Mutating an antibody Fv against a DUF7673 domain-containing protein

The target was a DUF7673 domain-containing protein from Pseudomonadaceae, or possibly one domain of it: MQTDIDKDIAALEQVWQQVNECQRHREAVSRSGLPALARLVVVAQGHSGQSAVVGRFLLGLYNGPEYPLDLTSLRALDLELHNDCLAVLAMDWSPEREVHELIENGPAIWRAFVKRWG

The starting Fv was: VH: QVQLQQSGPRLVRPSQTLSLTCAISGDSVKSNIRFWSWIRQSPSRGLEWLGRTYYVIEWLNDYAVSVKSRITVNPDTSRNQFTLQLNSVTPEDTALYYCARYAYNDDDDDGLENYWGQGTLVTVSS VL: QSALTQPASVSGSPGQSITISCTGTSSDVVDDGDVSWYQQHPDKAPKVLLYEDSKRPSGVSSRFSGSKSGNTASLTISGLQAEDQADYHCSSEENGYNSVFGGGTKLTVL

Folding the sequences together gives this model.
């Protein structure tokens, strides 16, 4: 009787520990991922060869089935842009919001990416 | 309609800091993805892009490699303006300085919105 | 010295067409960038004539057209008019951030 209650309490405590660890992880990856996303959006609005790669990367995050990303295309990026893509992927592992919801006027911005890079 | 009004001193001594201000009317400096830029012009180098500040989730800056170690461009949301600071100036920094607003929008009929300030001639001399 | 090369001057008579070239010192400068063209009258700020290689902002005459082929961009002014006498600058955005400018071209209308 008492040991069944103790097992239930321990199970609840384990669940709460896992929830707290996930939340701390989300906060950590957001600190690097949000500035990286902001930089990538501005790059994708340009017309360089790197803009094309970044634009397709952002479309892949938005709608992977419709806009699949060729992973080897990331090799064309300067190191800083490549690291920004990795930071956004780390942030997007189990997102609470979609990438286009993190930026003011994001839906219109991604519609423009579809027109240019889709 | 957007207008940019520049202010700042016209004479700066070598080794000092050049500081210019660009006041904005008809738009907010914190408007999403608006590039608040500084460009200068001299007879020897022509037009030269120096840097920009802009807001996307947070404030970001880009600076030209040639001045990156000496330049700061800052927004001031309370006064609706942005500033240029260029440290450790030499006579080679003598130029006509412009502030400008760039906005690129593929979904808009206007596409590019580009406004320039009136220009400020800054002389760096002893 | 500029990453973009323009002729120092060009001239034409009213009604003629003229072309101003803008060539990158490396192939990536023009090919990978957005080319813009600016008109600058004496003692005035530059004014955008063309952006994204060939697009005209609202209010710019269709007499101004742009093209890009390989590492060279071109501005063409048709139906040349006296008020077209000005300096013309090309620019390209490099790596999405850093604008680079040509040295400028003085257009004289004879």
């Amino acid at each position: 009787m008492q040991t069944d209650i103790d097992k239930d309490i321990a199970a609840l405590e384990q669940v709460w520990q896992q929830v707290n660890e996930c939340q701390r992880h989300r906060e950590a990856v957001s600190r690097s991922g949000l500035p990286a996303l902001a930089r990538l959006v501005v790059v994708a609005q340009g017309h360089s060869g790197q803009s094309a790669v970044v634009g397709r990367f952002l479309l892949g995050l938005y709608n992977g089935p419709e806009y699949p990303l060729d992973l080897t295309s990331l090799r064309a990026l300067d190191l800083e842009l490549h690291n920004d893509c990795l930071a956004v992927l780390a942030m997007d592992w189990s997102p609470e919001r979609e990438v286009h919801e993190l930026i003011e006027n994001g839906p219109a911005i991604w519609r423009a990416f579809v027109k240019r890079w889709g | 309609q957007v207008q940019l009004q520049q202010s700042g001193p016209r004479l700066v001594r070598p080794s000092q800091t050049l500081s210019l201000t660009c006041a904005i009317s008809g738009d907010s400096v914190k408007s999403n993805i608006r590039f608040w830029s500084w460009i200068r012009q001299s007879p020897s180098r022509g037009l030269e892009w120096l840097g920009r500040t802009y807001y996307v989730i947070e404030w970001l800056n880009d600076y030209a490699v040639s001045v990156k170690s000496r330049i700061t461009v800052n927004p001031d949301t309370s006064r609706n303006q942005f500033t240029l600071q260029l440290n450790s100036v030499t006579p080679e920094d003598t130029a006509l300085y412009y502030c400008a607003r760039y906005a690129y929008n593929d979904d808009d009929d206007d596409g590019l919105e580009n406004y320039w300030g009136q220009g400020t001639l800054v002389t760096v001399s002893s | 010295q500029s990453a973009l090369t323009q002729p120092a001057s060009v001239s034409g008579s009213p009604g003629q067409s003229i072309t101003i070239s803008c060539t990158g010192t490396s192939s990536d400068v023009v090919d990978d960038g957005d080319v813009s063209w600016y008109q600058q009258h004496p003692d005035k700020a530059p004014k955008v004539l063309l952006y994204e290689d060939s697009k005209r902002p609202s209010g710019v005459s269709s007499r101004f057209s742009g093209s890009k082929s390989g590492n060279t961009a071109s501005l063409t002014i048709s139906g040349l008019q006296a008020e077209d006498q000005a300096d013309y600058h090309c620019s390209s955005e490099e790596n999405g951030y850093n604008s680079v400018f040509g040295g400028g071209t003085k257009l004289t209308v004879l």

The site was mostly helical, with adjoining loops. In CDR-H2, VH Tyr54, Val56, Ile57, Glu58 and Leu60 covered a largely hydrophobic patch around target Leu34, Pro35, Ala38, Val42 and Ile103. VH Phe35 also rested on target Val42, VH Asn32 hydrogen-bonded to the backbone of target Glu104, and VH Asp107 formed a salt bridge with target Lys115. VL Asp32, Asp34 and Glu52 met the target loop carrying His47 and Ser48. Numbering is sequential along each chain.

All structures and outcomes here were computed, so experiments might tell a different story.

Round 1 changed VH isoleucine 33 to alanine and VH tyrosine 54 to asparagine, and the variant was predicted to bind far more weakly than the starting design. VH Ile33 had only grazed target Val41, Gln45 and Ile109, while VH Tyr54 had lain against target Val42. The variant could not be placed reliably. Removing so much hydrophobic surface may have undermined the interface or the loops, though neither mutation was tested alone. Both were dropped.

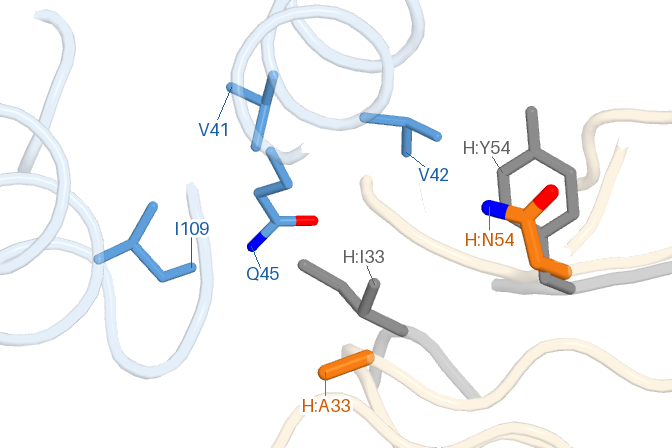
VH isoleucine 33 to alanine and tyrosine 54 to asparagine are overlaid on the earlier pose, with old side chains gray, new ones orange, and target Val41, Val42, Gln45 and Ile109 blue. Throughout, dashed lines are the polar contacts of just the one model drawn; only those that persist from model to model count as bonds in the text.

Round 2 paired VH arginine 52 to tyrosine with VL aspartate 32 to tyrosine, and greatly underperformed the starting design in silico. VH Arg52 had brushed target Val42, and VL Asp32 had sat against target Ser48. No dependable pose emerged, so a poor fit of one or both rings is only a guess. The starting design remained the current lead.

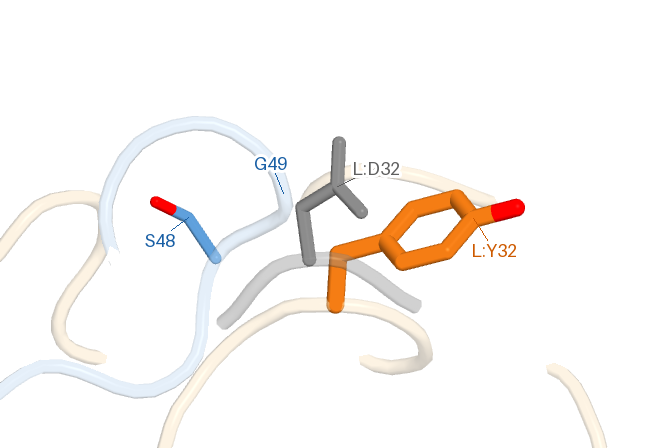
VL aspartate 32 to tyrosine is shown with target Ser48 and Gly49.

In round 3, VL glutamate 52 to arginine was predicted to strengthen binding. Like the glutamate, the arginine lay against target His47, but it also hydrogen-bonded to the backbone of target Gln45. Arginine is long and can donate to a backbone carbonyl, which glutamate cannot. That may have outweighed its closeness to positively charged target Arg116 and the loss of the hydrogen bond between VL Asp34 and target His47. This variant became the current lead.

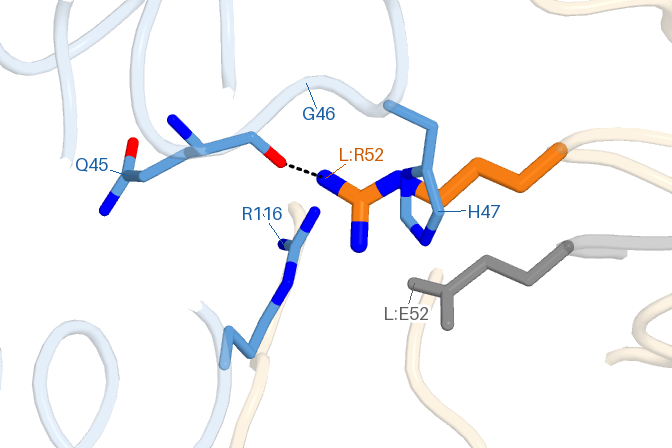
VL glutamate 52 to arginine is shown with target Gln45, Gly46, His47 and Arg116.

Round 4 took VL glutamate 94 to tyrosine, leaving predicted binding about the same. This CDR-L3 glutamate had been near the like charge of target Asp78, and the tyrosine made no lasting target contact. Any repulsion it relieved was probably minor. The mutation was not kept.

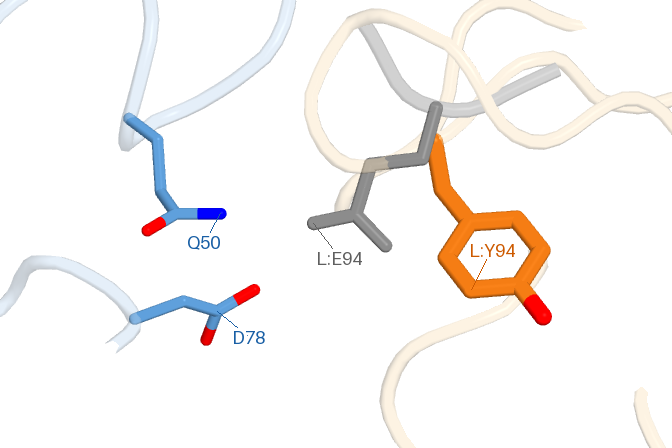
VL glutamate 94 to tyrosine is shown with target Gln50 and Asp78.

Round 5, VL aspartate 34 to tyrosine, was computed to be strongly unfavorable. The aspartate, in CDR-L1, had rested on target His47. The tyrosine kept that contact, added a hydrogen bond between their backbones and reached target Trp117. However, the pose shifted, and VL Arg52 lost its bond to the target Gln45 backbone. Making room for the ring apparently cost more than the new contacts returned, and the current lead stood.

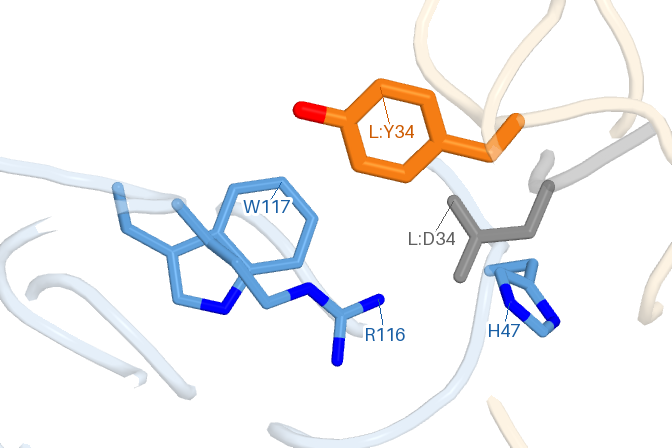
VL aspartate 34 to tyrosine is shown with target His47, Arg116 and Trp117, with the old binder overlaid on the new pose.

In round 6, VH valine 56 to leucine was predicted to diminish binding. The valine had nestled against target Ala38 and Ile103, whereas the leucine met target Ala38 and Val41. Both side chains are hydrophobic, so shape is the likelier explanation, with compact valine fitting better against the helix. The valine stayed.

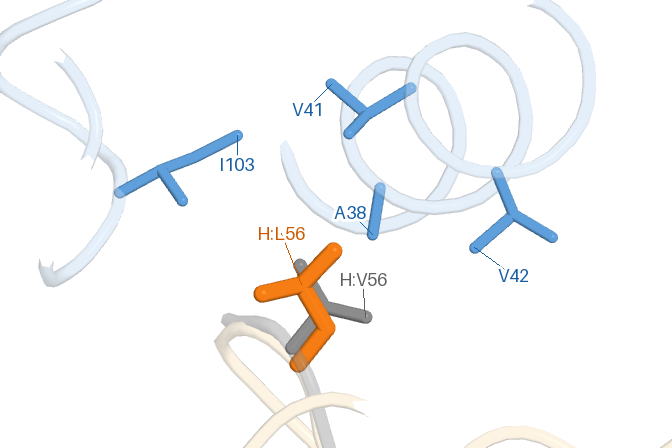
VH valine 56 to leucine is shown with target Ala38, Val41, Val42 and Ile103.

Round 7 changed VH aspartate 106 to tryptophan and roughly matched the current lead in silico. The CDR-H3 aspartate had only skimmed target Gln45 and Ala112, while the tryptophan spread across target Gln45, Ile109, Ala112 and Phe113. The contacts do not explain why this broader packing brought no predicted gain. It was not carried forward.

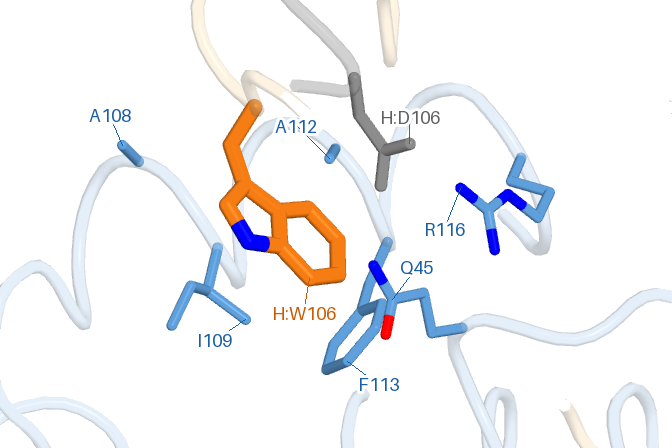
VH aspartate 106 to tryptophan is shown with target Gln45, Ile109, Ala112 and Phe113, with the old binder overlaid on the new pose.

Round 8 turned VH glutamate 58 to methionine, which was predicted to boost binding. The glutamate had leaned on target Pro35, and the methionine covered target Leu34 as well. Neither target side chain offers a partner for a carboxylate, so a flexible, nonpolar residue plausibly suited them better. The mutation joined VL Arg52 in the current lead.

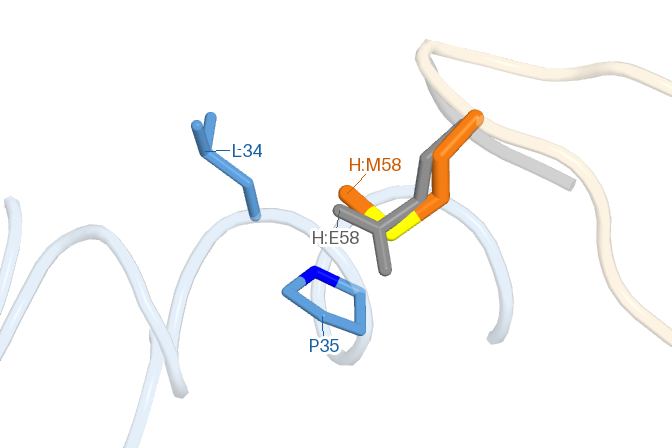
VH glutamate 58 to methionine is shown with target Leu34 and Pro35.

In round 9, VL aspartate 32 to asparagine was computed to be roughly neutral. By then the aspartate made only glancing contact with target Ser48 and Gly49, and the asparagine just grazed Ser48. The negative charge seemed to matter little here, and the current lead was unchanged.

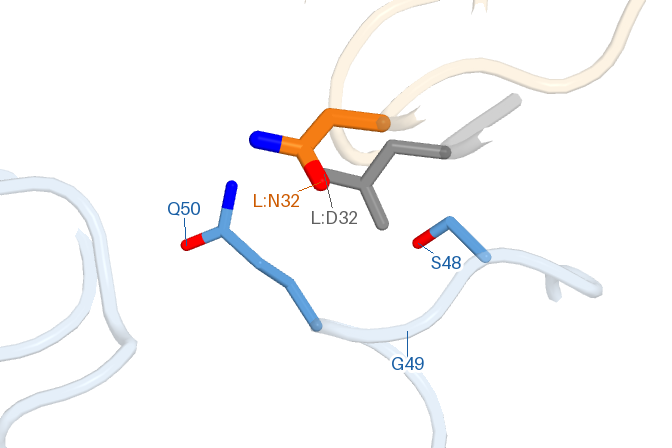
VL aspartate 32 to asparagine is shown with target Ser48, Gly49 and Gln50.

Round 10 combined VH valine 56 to leucine with VL arginine 52 to glutamate, and the variant was predicted to bind more weakly. VH Leu56 touched target Ala38 and Val41, where the valine had by then touched only Ala38. VL Glu52 kept the packing and hydrogen bond that the arginine had been making with target His47, but lost the bond to the target Gln45 backbone. Elsewhere, VH Asn32 stopped packing against target Glu104, and VL Asn95 lost hydrogen bonds to target Gln50 and Asp78. Rounds 3 and 6 suggest that both mutations contributed, and neither was kept.

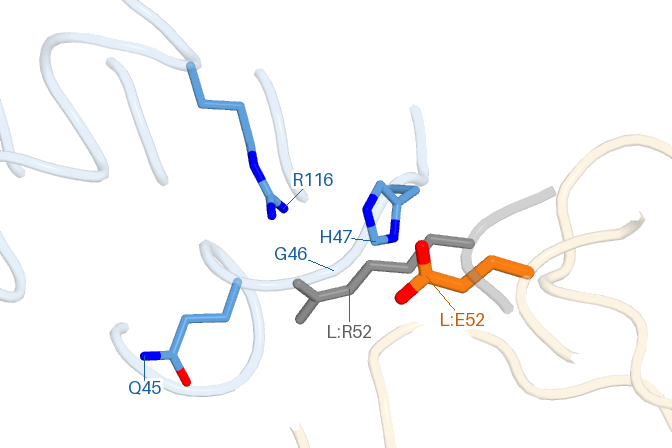
VL arginine 52 to glutamate is shown with target Gln45, Gly46, His47 and Arg116.

Round 11 combined VH aspartate 106 to valine with VL glycine 96 to arginine, and outperformed the current lead in silico. VH Val106 lightly brushed target Gln45, Asn105, Ala108 and Ile109, where the aspartate had brushed Gln45 and Ala112. Neither residue at VL 96 held a steady target contact, and VL Asn95 lost its hydrogen bonds to target Gln50 and Asp78. These contacts do not account for the gain. Both mutations made the Fv less negative, which might have helped near acidic target residues, but their effects were not separated. Both entered the current lead.

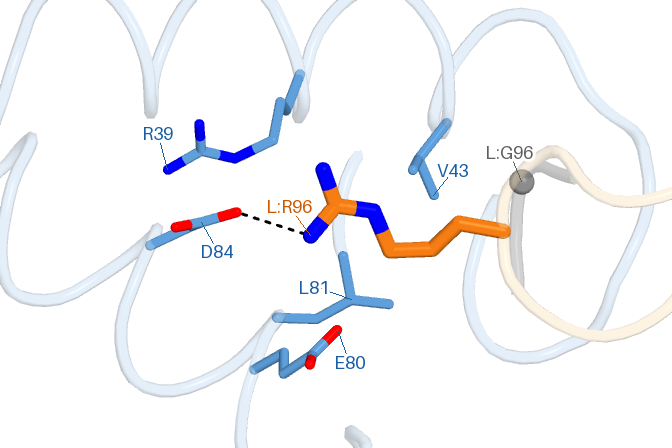
VL glycine 96 to arginine is shown with target Arg39, Val43, Glu80, Leu81 and Asp84.

In round 12, VH methionine 58 to tyrosine was predicted to weaken binding. Both side chains covered target Leu34 and Pro35. VH Tyr54 gained contact with target Val42 and VL Asp34 gained a hydrogen bond to the target His47 backbone, but VH Ile57 came away from target Leu37. The rigid ring may have disturbed neighboring packing that methionine could accommodate. The methionine stayed.

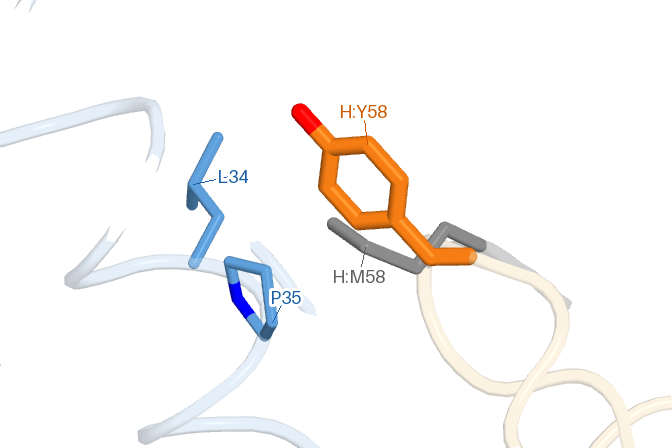
VH methionine 58 to tyrosine is shown with target Leu34 and Pro35.

Round 13, VL aspartate 32 to proline, made little difference to predicted binding. In the current lead the aspartate hydrogen-bonded to the backbone of target Gly49, while the proline only skimmed target Ser48 and Gly49. That bond was apparently dispensable, perhaps because water could replace it. The proline was not adopted.

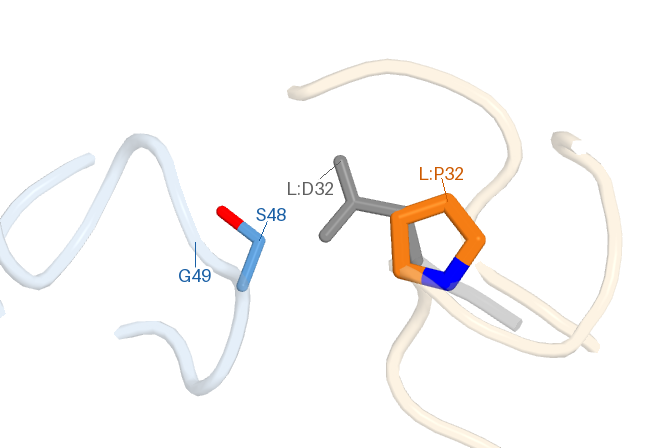
VL aspartate 32 to proline is shown with target Ser48 and Gly49.

Round 14 changed VH valine 56 to phenylalanine and VL tyrosine 97 to aspartate, a pair predicted to diminish binding sharply. The phenylalanine extended beyond target Ala38 to Val41, Val42 and Ile103, while VL Asp97 gave up the tyrosine's contact with target Val43. The pose moved. VH Tyr54, Ile57 and Leu60 picked up contacts, but VH Ile57 left target Leu34, and VH Asn32 lost both its hydrogen bond and its packing with target Glu104. Crowding at VH 56, lost hydrophobic contact at VL 97, or both could have been responsible. The pair was discarded.

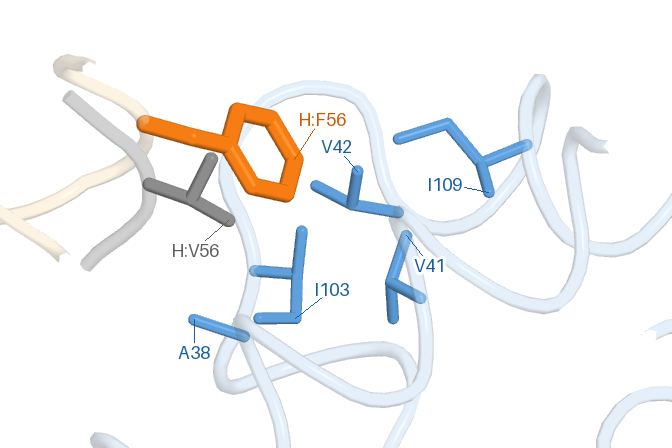
VH valine 56 to phenylalanine is shown with target Ala38, Val41, Val42, Ile103 and Ile109.

Round 15 paired VH arginine 52 to tyrosine with VL glycine 33 to asparagine, and was computed to be unfavorable. VH Tyr52 lost the arginine's faint touch on target Val42, and VL 33 had no steady target contact before or after. VH Tyr54 gained contact with target Val42, but VH Ile57 lost target Leu37 and Ala38. Together with round 2, this hints that VH Arg52 helped position CDR-H2, although it was never mutated alone. Neither mutation was kept.

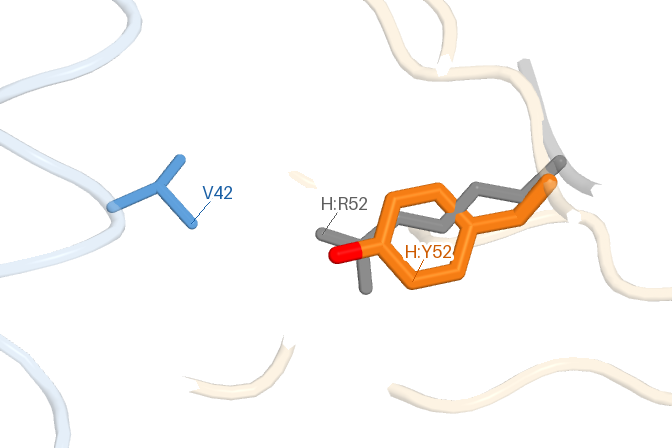
VH arginine 52 to tyrosine is shown with target Val42.

The best design overall came from round 11: VH: QVQLQQSGPRLVRPSQTLSLTCAISGDSVKSNIRFWSWIRQSPSRGLEWLGRTYYVIMWLNDYAVSVKSRITVNPDTSRNQFTLQLNSVTPEDTALYYCARYAYNVDDDDGLENYWGQGTLVTVSS VL: QSALTQPASVSGSPGQSITISCTGTSSDVVDDGDVSWYQQHPDKAPKVLLYRDSKRPSGVSSRFSGSKSGNTASLTISGLQAEDQADYHCSSEENRYNSVFGGGTKLTVL

It carried VH glutamate 58 to methionine, VH aspartate 106 to valine, VL glutamate 52 to arginine and VL glycine 96 to arginine. It was predicted to bind far more tightly than the starting Fv, and its interface was modelled with confidence.

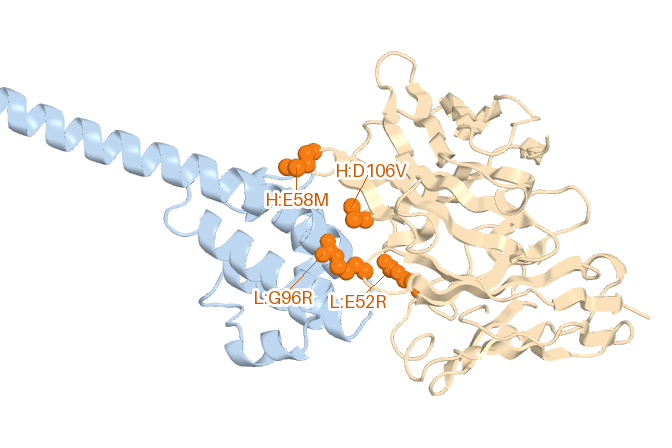
The final complex is shown with the target pale blue, the binder pale orange, and side chains that differ from the start as orange spheres.

Against this target, the predictions favored well-fitted nonpolar side chains over target Leu34, Pro35, Leu37, Ala38 and Ile103: compact valine at VH 56 and flexible methionine at VH 58, alongside VH Ile57 and Leu60. Aromatic VH Phe35 and VL Tyr97 covered target Val42 and Val43, and VH Asn32 hydrogen-bonded to the target Glu104 backbone. Of these positions, only VH 56 and 58 were tested singly.

At target His47, the predictions favored small, polar aspartate at VL 34 and arginine at VL 52, though the arginine's bond to target Gln45 was absent from the final model. Valine at VH 106 and arginine at VL 96 were favored as a pair, while VL 32 tolerated asparagine or proline.

The predictions argued against larger residues at VH 56 and tyrosine at VH 58 or VL 34. On the weaker evidence of paired mutations, they also discouraged shrinking VH Ile33 and Tyr54 or replacing VH Arg52 or VL Tyr97. Extra contact alone was a poor guide, since no variant with a new aromatic ring was predicted to bind more tightly than the design it came from.